# Reading a nanobody interface on a fungal nitrate reductase

A lysine marks this site. It sits on an exposed strand, offering a binder both a positive charge and a stretch of backbone to pair with. The target is the FAD-binding domain of NADPH-dependent nitrate reductase from Fusarium oxysporum, and the binder is a nanobody. Every structure here is predicted, and every verdict on binding is computed from those structures rather than measured.

Target sequence: KTWSKAILDKKTSISPDTKIFSFKLNHEAQKIGLPTGQHLMMRLRDPATREAIIRSYTPYSDGSDCGRLDILIKIYYDTPQRKGGVMTQALDALPIGHWVDFKGPTGKFVYH

Starting nanobody: QVQLVESGGGLVQAGDSLRLSCAASGRTSSISILGWFRQALGKEREFVAVIILNIGLKYYTDSVKGRFTISRDNAKNTVYLQMNSLKPEDTAVYYCARDKPNGTVVIPNDKHYHYWGQGTQVTVSS

Predicted starting complex, target first:
């Protein structure tokens, strides 16, 4: 499976540390669809180190909206006492209109 | 282009209920934030309630929690604000607003919403 691109379209702050990141999918990725409970791998480059950052996320979509990918993310900020989350801070710093790579889906989200 | 039209305002007594509607025309995106703001005479416009349409998350300012309910009807492209147990301090022009396209939105901040309706007057007499 190859990496596809998603373009960051919107950031929606719902609390001081939690945001919805909304992406537009490219044409090929729009045909795949995202079943409930599936994970995506996301990749971007750390703006400070330029190294690849890869993490898994479960999309936060109801499935009614082809071509879009919404991810609810808690951002773990650096403090003087501890390092925060590398991926979440890189996403928070990513400008609108820039892209990330994604691959998937993988796994399933299981309810009891 | 998106146009927003509020309706349902009026004059009511304290304790009454009223339902506001915000009808949207034009194509809406799959992720869209529709909010209600209000402006009383001589005051700054203040946040009331918001719904994040594709995931159904809702937020309310403290003074209306438990009394107001935001909801939507996707078939009609309409968002509602059900206002129960109205108080004279709820008197205001109520505006619906929609998020800024391709941008960052901070839910209670009216400067981040791009599309606005004309407003509908709600007057609650004691």
């Amino acid at each position: 499976k190859t990496w596809s691109k998603a373009i960051l379209d919107k950031k929606t702050s719902i609390s001081p540390d939690t945001k919805i990141f909304s992406f537009k999918l490219n044409h090929e990725a729009q045909k795949i669809g995202l079943p409930t409970g599936q994970h995506l791998m996301m990749r971007l480059r750390d703006p400070a180190t330029r190294e690849a950052i890869i993490r898994s996320y479960t999309p936060y979509s109801d499935g009614s909206d082809c071509g879009r990918l919404d991810i609810l993310i808690k951002i773990y900020y650096d403090t003087p006492q501890r390092k925060g989350g590398v991926m979440t801070q890189a996403l928070d710093a990513l400008p609108i209109g820039h892209w990330v790579d994604f691959k998937g889906p993988t796994g399933k989200f299981v309810y009891h | 282009q998106v146009q927003l039209v509020e309706s349902g305002g009026g004059l009511v007594q304290a304790g009454d209920s009223l339902r506001l509607s915000c009808a949207a025309s034009g194509r809406t995106s799959s992720i869209s934030i529709l909010g209600w703001f209000r402006q009383a005479l001589g005051k700054e416009r203040e946040f009331v309630a918001v719904i994040i349409l594709n995931i159904g998350l809702k937020y309310y300012t403290d003074s209306v929690k438990g009394r107001f309910t935001i909801s939507r009807d996707n078939a009609k492209n309409t968002v509602y604000l059900q206002m129960n147990s109205l108080k004279p301090e709820d008197t205001a022009v109520y505006y619906c607003a929609r998020d800024k396209p391709n941008g960052t939105v901070v839910i209670p901040n009216d400067k981040h919403y791009h599309y606005w309706g004309q407003g509908t007057q709600v007057t609650v007499s004691s």

Numbering runs sequentially along each chain, without an antibody scheme, and substitutions are always in the binder. The lysine is target K10, which forms a salt bridge with binder D99. In CDR3, G103 and V105 hydrogen-bond to the backbone of the target strand running from D9 to S13. CDR2 covers target I14, I20 and Y60, while CDR1 lies against target T12, S22, R68 and D70. This starting design is our first lead.

## The strand edge and its flanks

Pairing Y59→E with G103→P reduces predicted affinity for the target. In the current lead, binder Y59 rests against target I14, and G103 bonds to the backbone of target D9 and K11. The variant cannot be placed reliably, so any explanation is inference: proline has no amide hydrogen to donate, and glutamate is a poor partner for isoleucine.

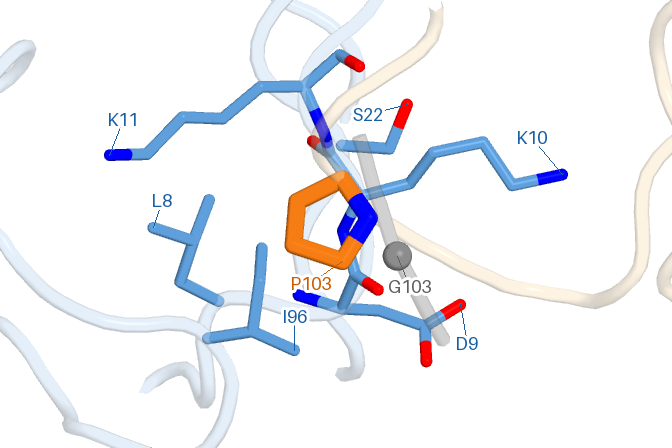
G103→P, overlaid on the earlier pose near target D9, K10 and K11, with the old side chain gray, the new one orange and target residues blue. In every panel, a dashed line is a polar contact in that particular model; the text goes by what most predictions agree on, which may be fewer bonds.

The way I see it, S30→Y with N54→L is a loss for predicted binding. Binder S30 touches target R68 in the current lead, and N54 only grazes target D62 and D70. The variant has no dependable pose, though larger, greasier side chains may sit badly in such charged surroundings.

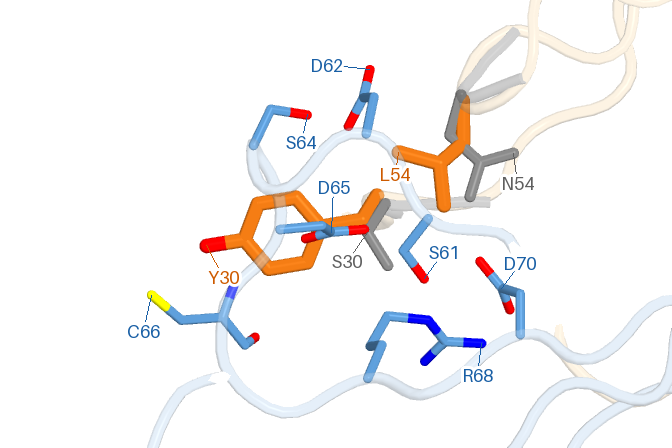
S30→Y and N54→L, overlaid on the earlier pose near target D62, D65, R68 and D70.

Modelled engagement of the target wanes with I52→V and G103→L. Again there is no trustworthy pose. Valine may fall short of target I20, which binder I52 contacts, or leucine may crowd the backbone pairing at 103. The starting design remains the current lead.

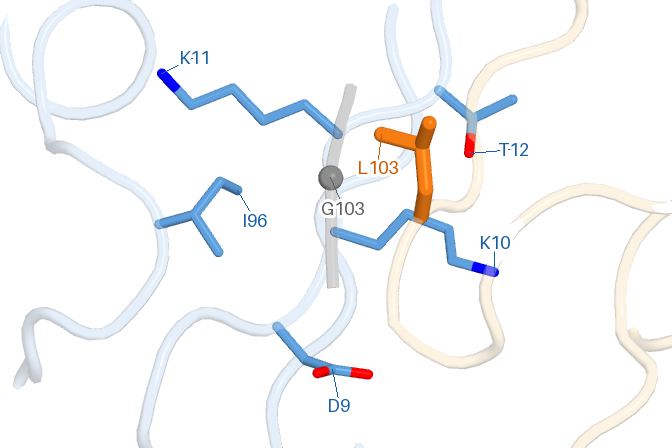
G103→L, overlaid on the earlier pose near target D9, K10 and K11.

## The charged patch and the CDR3 strand

Our model suggests that N54→R enhances recognition of the target. Where asparagine hardly reached the surface, arginine forms salt bridges with target D65 and D70. It also lies against the like-charged target R68, and binder T104 loosens from target K11, but the new charge pairing appears to outweigh both. This variant becomes the current lead.

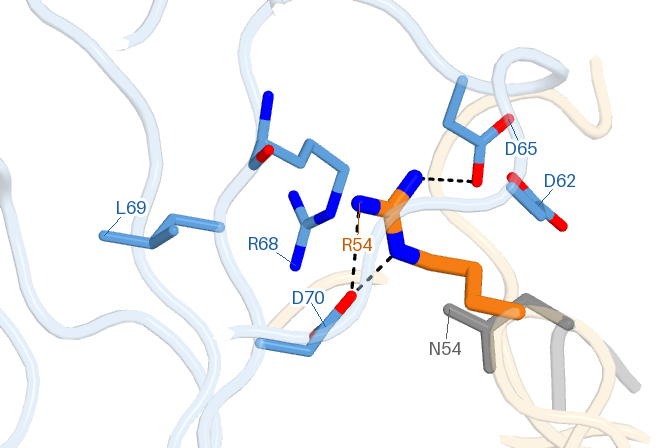
N54→R beside target D65, R68 and D70.

Together, R54→I and I107→L sharply reduce predicted affinity. Isoleucine cannot keep the salt bridges of binder R54, and leucine reshapes a residue that lies over target T12 and I14 and bonds to the backbone of target S13. Lost charge pairing is a plausible cause, but without a reliable pose or separate substitutions we cannot assign it.

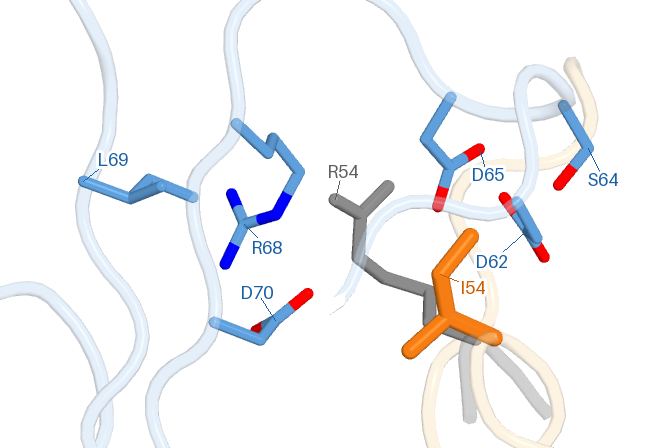
R54→I, overlaid on the earlier pose near target D65, R68 and D70.

I read S29→I with G103→A as a large loss for predicted binding. Binder S29 has no consistent target contact, so suspicion falls on G103 and its bonds to target D9 and K11. Glycine can adopt backbone angles that even alanine disfavors, although this variant gives no convincing pose in which to check that idea.

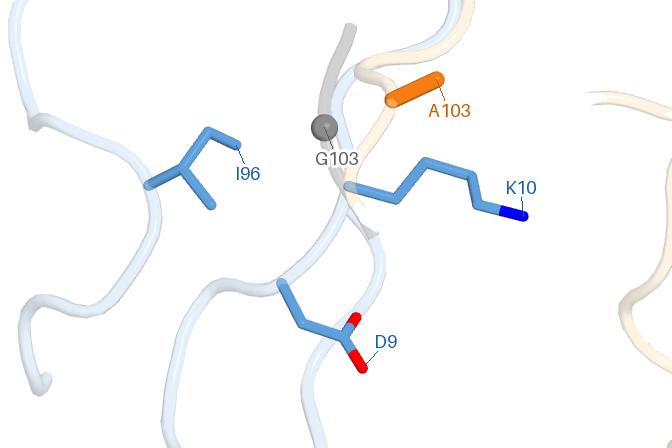
G103→A, overlaid on the earlier pose near target D9 and K10.

Computed engagement intensifies in the T104→E, V106→T variant. Binder E104 settles against target K11, which threonine only brushed, while T106 touches target S13 less than valine did. Glutamate suits a lysine neighbor, but no salt bridge appears. Elsewhere, binder I31 gains a backbone hydrogen bond to target K10 and contact with I20, binder S30 meets target R68, and R54 draws away from that arginine. Neither substitution can take sole credit, and both enter the current lead.

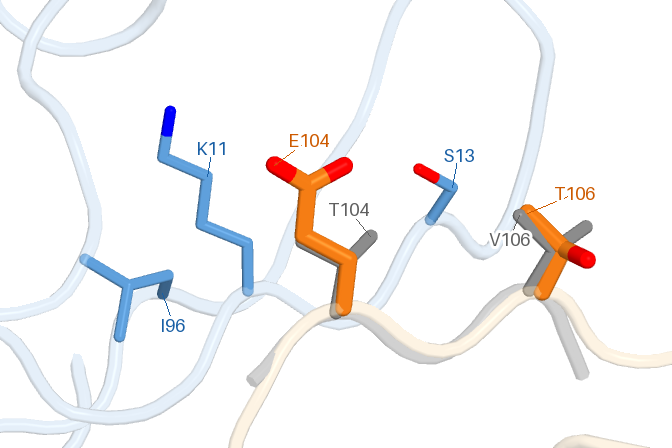
T104→E and V106→T beside target K11, S13 and I96.

## CDR1 and the charges around the lysine

The model suggests that I31→N with P108→T improves recognition. Binder N31 keeps the backbone bond to target K10 but gives up isoleucine's contacts with target I20 and D70. Position 108 makes no steady contact before or after. Binder I55 now reaches target D70, and R54 replaces S30 against target R68. These contacts do not clearly explain the gain. Both substitutions are carried into the current lead.

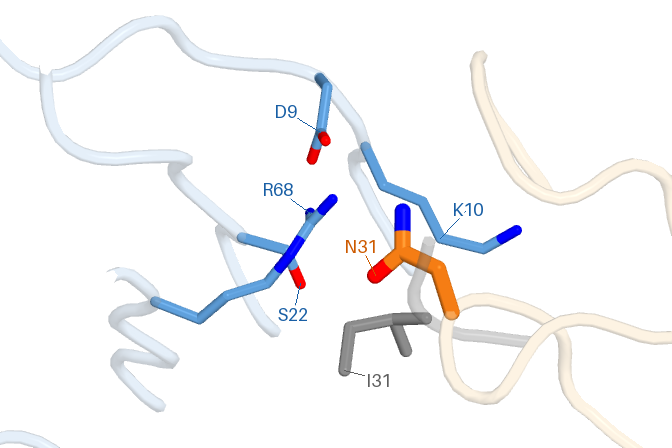
I31→N near target D9, K10, S22 and R68, with the old binder overlaid on the new pose.

The N31→D and Y59→V substitutions together lower predicted affinity. Binder D31 loses the backbone bond to target K10, and V59 no longer reaches target I14. The loosening spreads: binder I52, K100 and V105 give up contacts with target I20, K10 and T12, respectively. Evidently, placing an acid near a lysine does not guarantee a salt bridge.

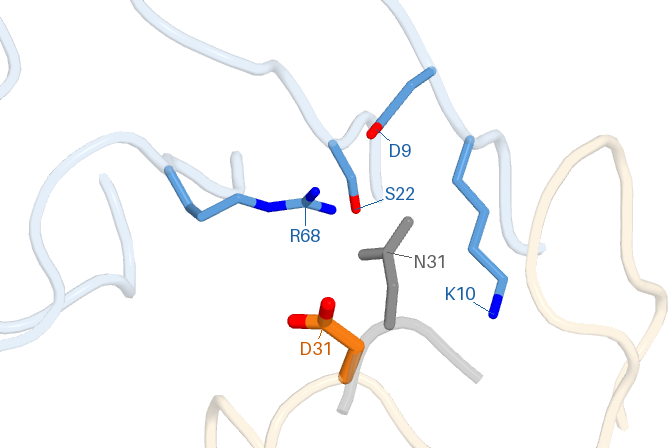
N31→D near target D9, K10, S22 and R68.

To my eye, R54→S with D99→Q is a heavy loss for modelled binding. Binder S54 manages a hydrogen bond to target D70 in place of the salt bridges to D65 and D70, and neutral Q99 scarcely touches target K10. Charge pairing thus disappears from both CDR2 and CDR3, and a new contact between binder N31 and target R68 does not make up for it.

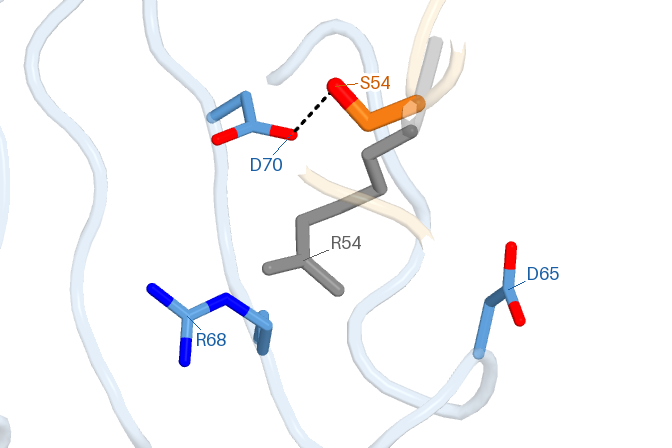
R54→S beside target D65, R68 and D70.

Predicted engagement weakens with N102→D and I107→L. Binder L107 preserves the backbone bond to target S13 and the contact with I14. D102, however, brings a negative charge close to target D9, which asparagine merely skimmed. Binder I33 and I52 also lose target T12 and I20, although R54 gains a hydrogen bond to target S22. Repulsion is a reasonable explanation, but leucine is not cleared.

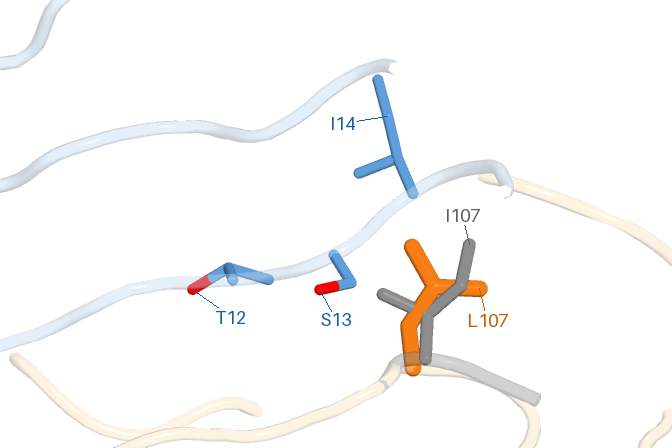
I107→L beside target T12, S13 and I14.

## The CDR2 face

Our model suggests that R54→S alone hinders recognition. The salt bridges vanish, and serine makes only glancing contact with target Y60 and D70. Binder I55 and L57 slip off target D70 and Y60, while S30 and I52 find new contacts at target D65 and I14. This isolates the value of the arginine. The loss is smaller than when D99→Q accompanies it, which implies that binder D99 contributes too.

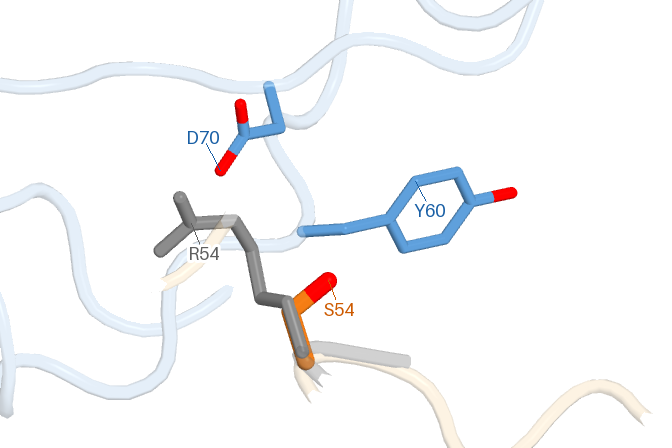
R54→S near target Y60 and D70, with the old binder overlaid on the new pose.

The I55→M substitution is roughly neutral with respect to predicted affinity. Methionine keeps isoleucine's contacts with target Y60 and D70, reaches I20, and adds a backbone hydrogen bond to Y60. Its flexibility may offset what it gains, and extra contacts need not make a better design. The current lead keeps I55.

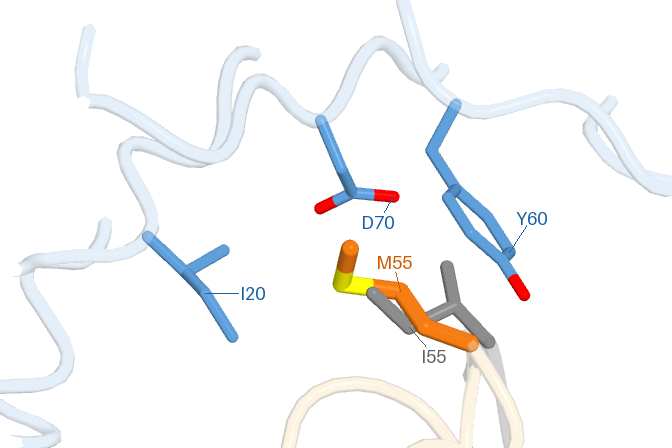
I55→M beside target I20, Y60 and D70.

## The rim of the site

As I see it, N31→E with N102→I is a loss for predicted binding. Binder E31 forms a salt bridge with target R68 but gives up the backbone bond to K10. I102 leans on target D9, and binder S30 gains a hydrogen bond to target D65. The lost backbone bond may matter more than these additions, or a hydrophobic group may be unwelcome against aspartate.

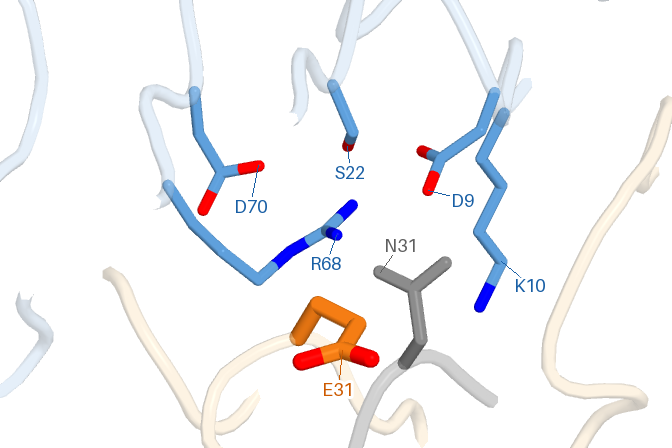
N31→E near target K10, S22 and R68.

Modelled engagement declines in the N31→F, R54→Y variant. Binder F31 keeps the bond to target K10 and spreads across target D9, S22, K24 and R68, while Y54 has no salt bridges and hardly meets the acidic patch. Binder I55 gains target I20, and I33 loses target T12. Aromatic contact with a polar surface seems a poor trade for charge pairing.

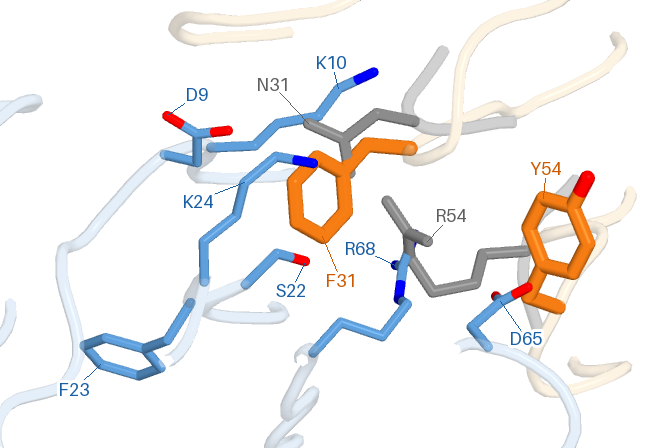
R54→Y and N31→F near target D9, K10, S22, K24, D65 and R68.

The model indicates that L57→W with G103→E greatly hinders recognition. Binder W57 adds target I14 to leucine's contact with Y60, but E103 loses the backbone bonds to target D9 and K11. The whole pose shifts, pulling binder I52, Y59 and E104 off target I20, I14 and I96. Every variant lacking G103 has fared worse, though always with a second substitution present.

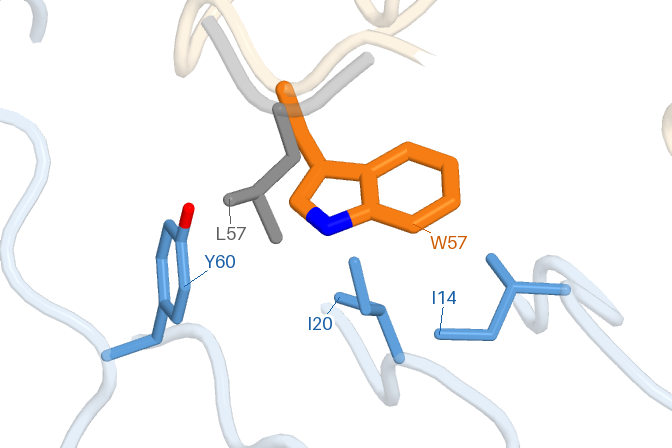
L57→W beside target I14, I20 and Y60.

The I33→V substitution leaves predicted affinity about where it was. The shorter side chain only brushes target T12, where isoleucine sat snugly, and binder I55 picks up target I20. A firm contact from position 33 appears dispensable, and the current lead stays as it is.

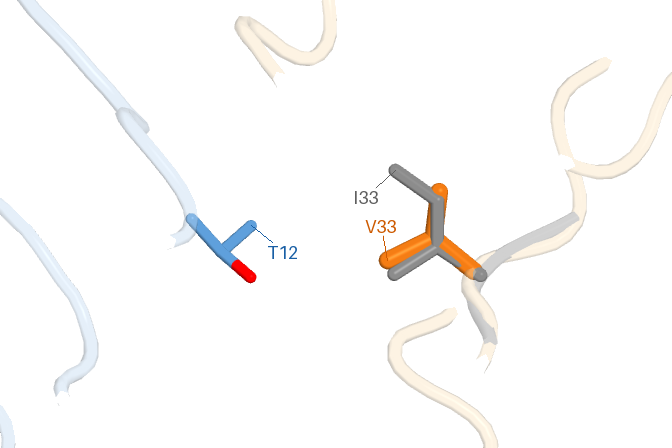
I33→V beside target T12.

I count N31→R as a loss for predicted binding. Arginine retains the backbone bond to target K10 and adds a salt bridge with target D9, but it also presses against target R68. Repulsion there may outweigh the new bridge. Binder R54 tolerates the same neighbor, perhaps because target D65 and D70 both offset its charge.

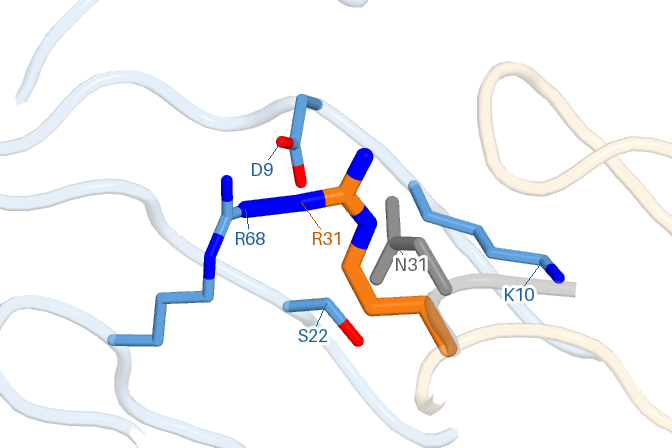
N31→R near target D9, K10, S22 and R68.

## What the target asks of a binder

The best design overall carries I31→N, N54→R, T104→E, V106→T and P108→T. Its interface is modelled with confidence, and its predicted binding is far better than that of the starting nanobody.

Final nanobody: QVQLVESGGGLVQAGDSLRLSCAASGRTSSNSILGWFRQALGKEREFVAVIILRIGLKYYTDSVKGRFTISRDNAKNTVYLQMNSLKPEDTAVYYCARDKPNGEVTITNDKHYHYWGQGTQVTVSS

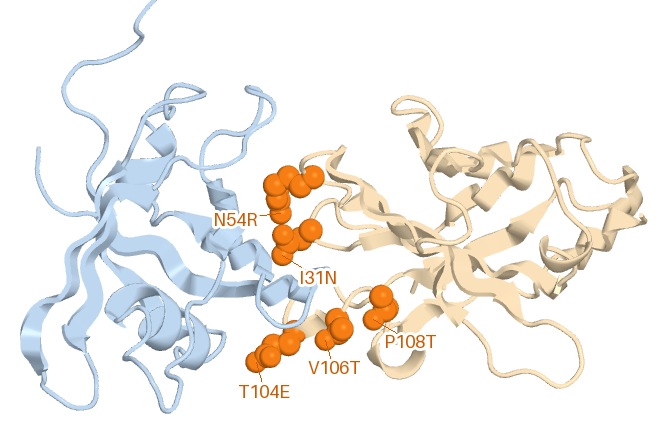
The final complex, with the target pale blue, the binder pale orange and side chains that differ from the start shown as orange spheres.

The predictions favor a CDR3 that pairs with the target strand from D9 to S13 through the backbones of binder G103, V105 and I107, with glycine retained at 103. Target K10 is held by the acidic side chain of binder D99 and by backbone bonds from N31, K100 and P101. Binder E104 and T106, favored as a pair, lie against target K11 and S13.

In CDR2, the clearest predicted preference is arginine at 54, bridging target D65 and D70. Hydrophobic or aromatic side chains at binder 52, 55, 57 and 59 cover target I20, Y60 and I14. There is some latitude, since methionine serves about as well as isoleucine at 55, as does valine at 33 in CDR1.

At binder 31, the predictions favor small, neutral asparagine over the charged and aromatic options tried. They argue against removing the charges at 54 or 99 and, less firmly, against replacing G103, shortening Y59 or placing an acid at 102 beside target D9. On a surface of such mixed charge, a new salt bridge has to be weighed against its neighbors and against any backbone bond it costs.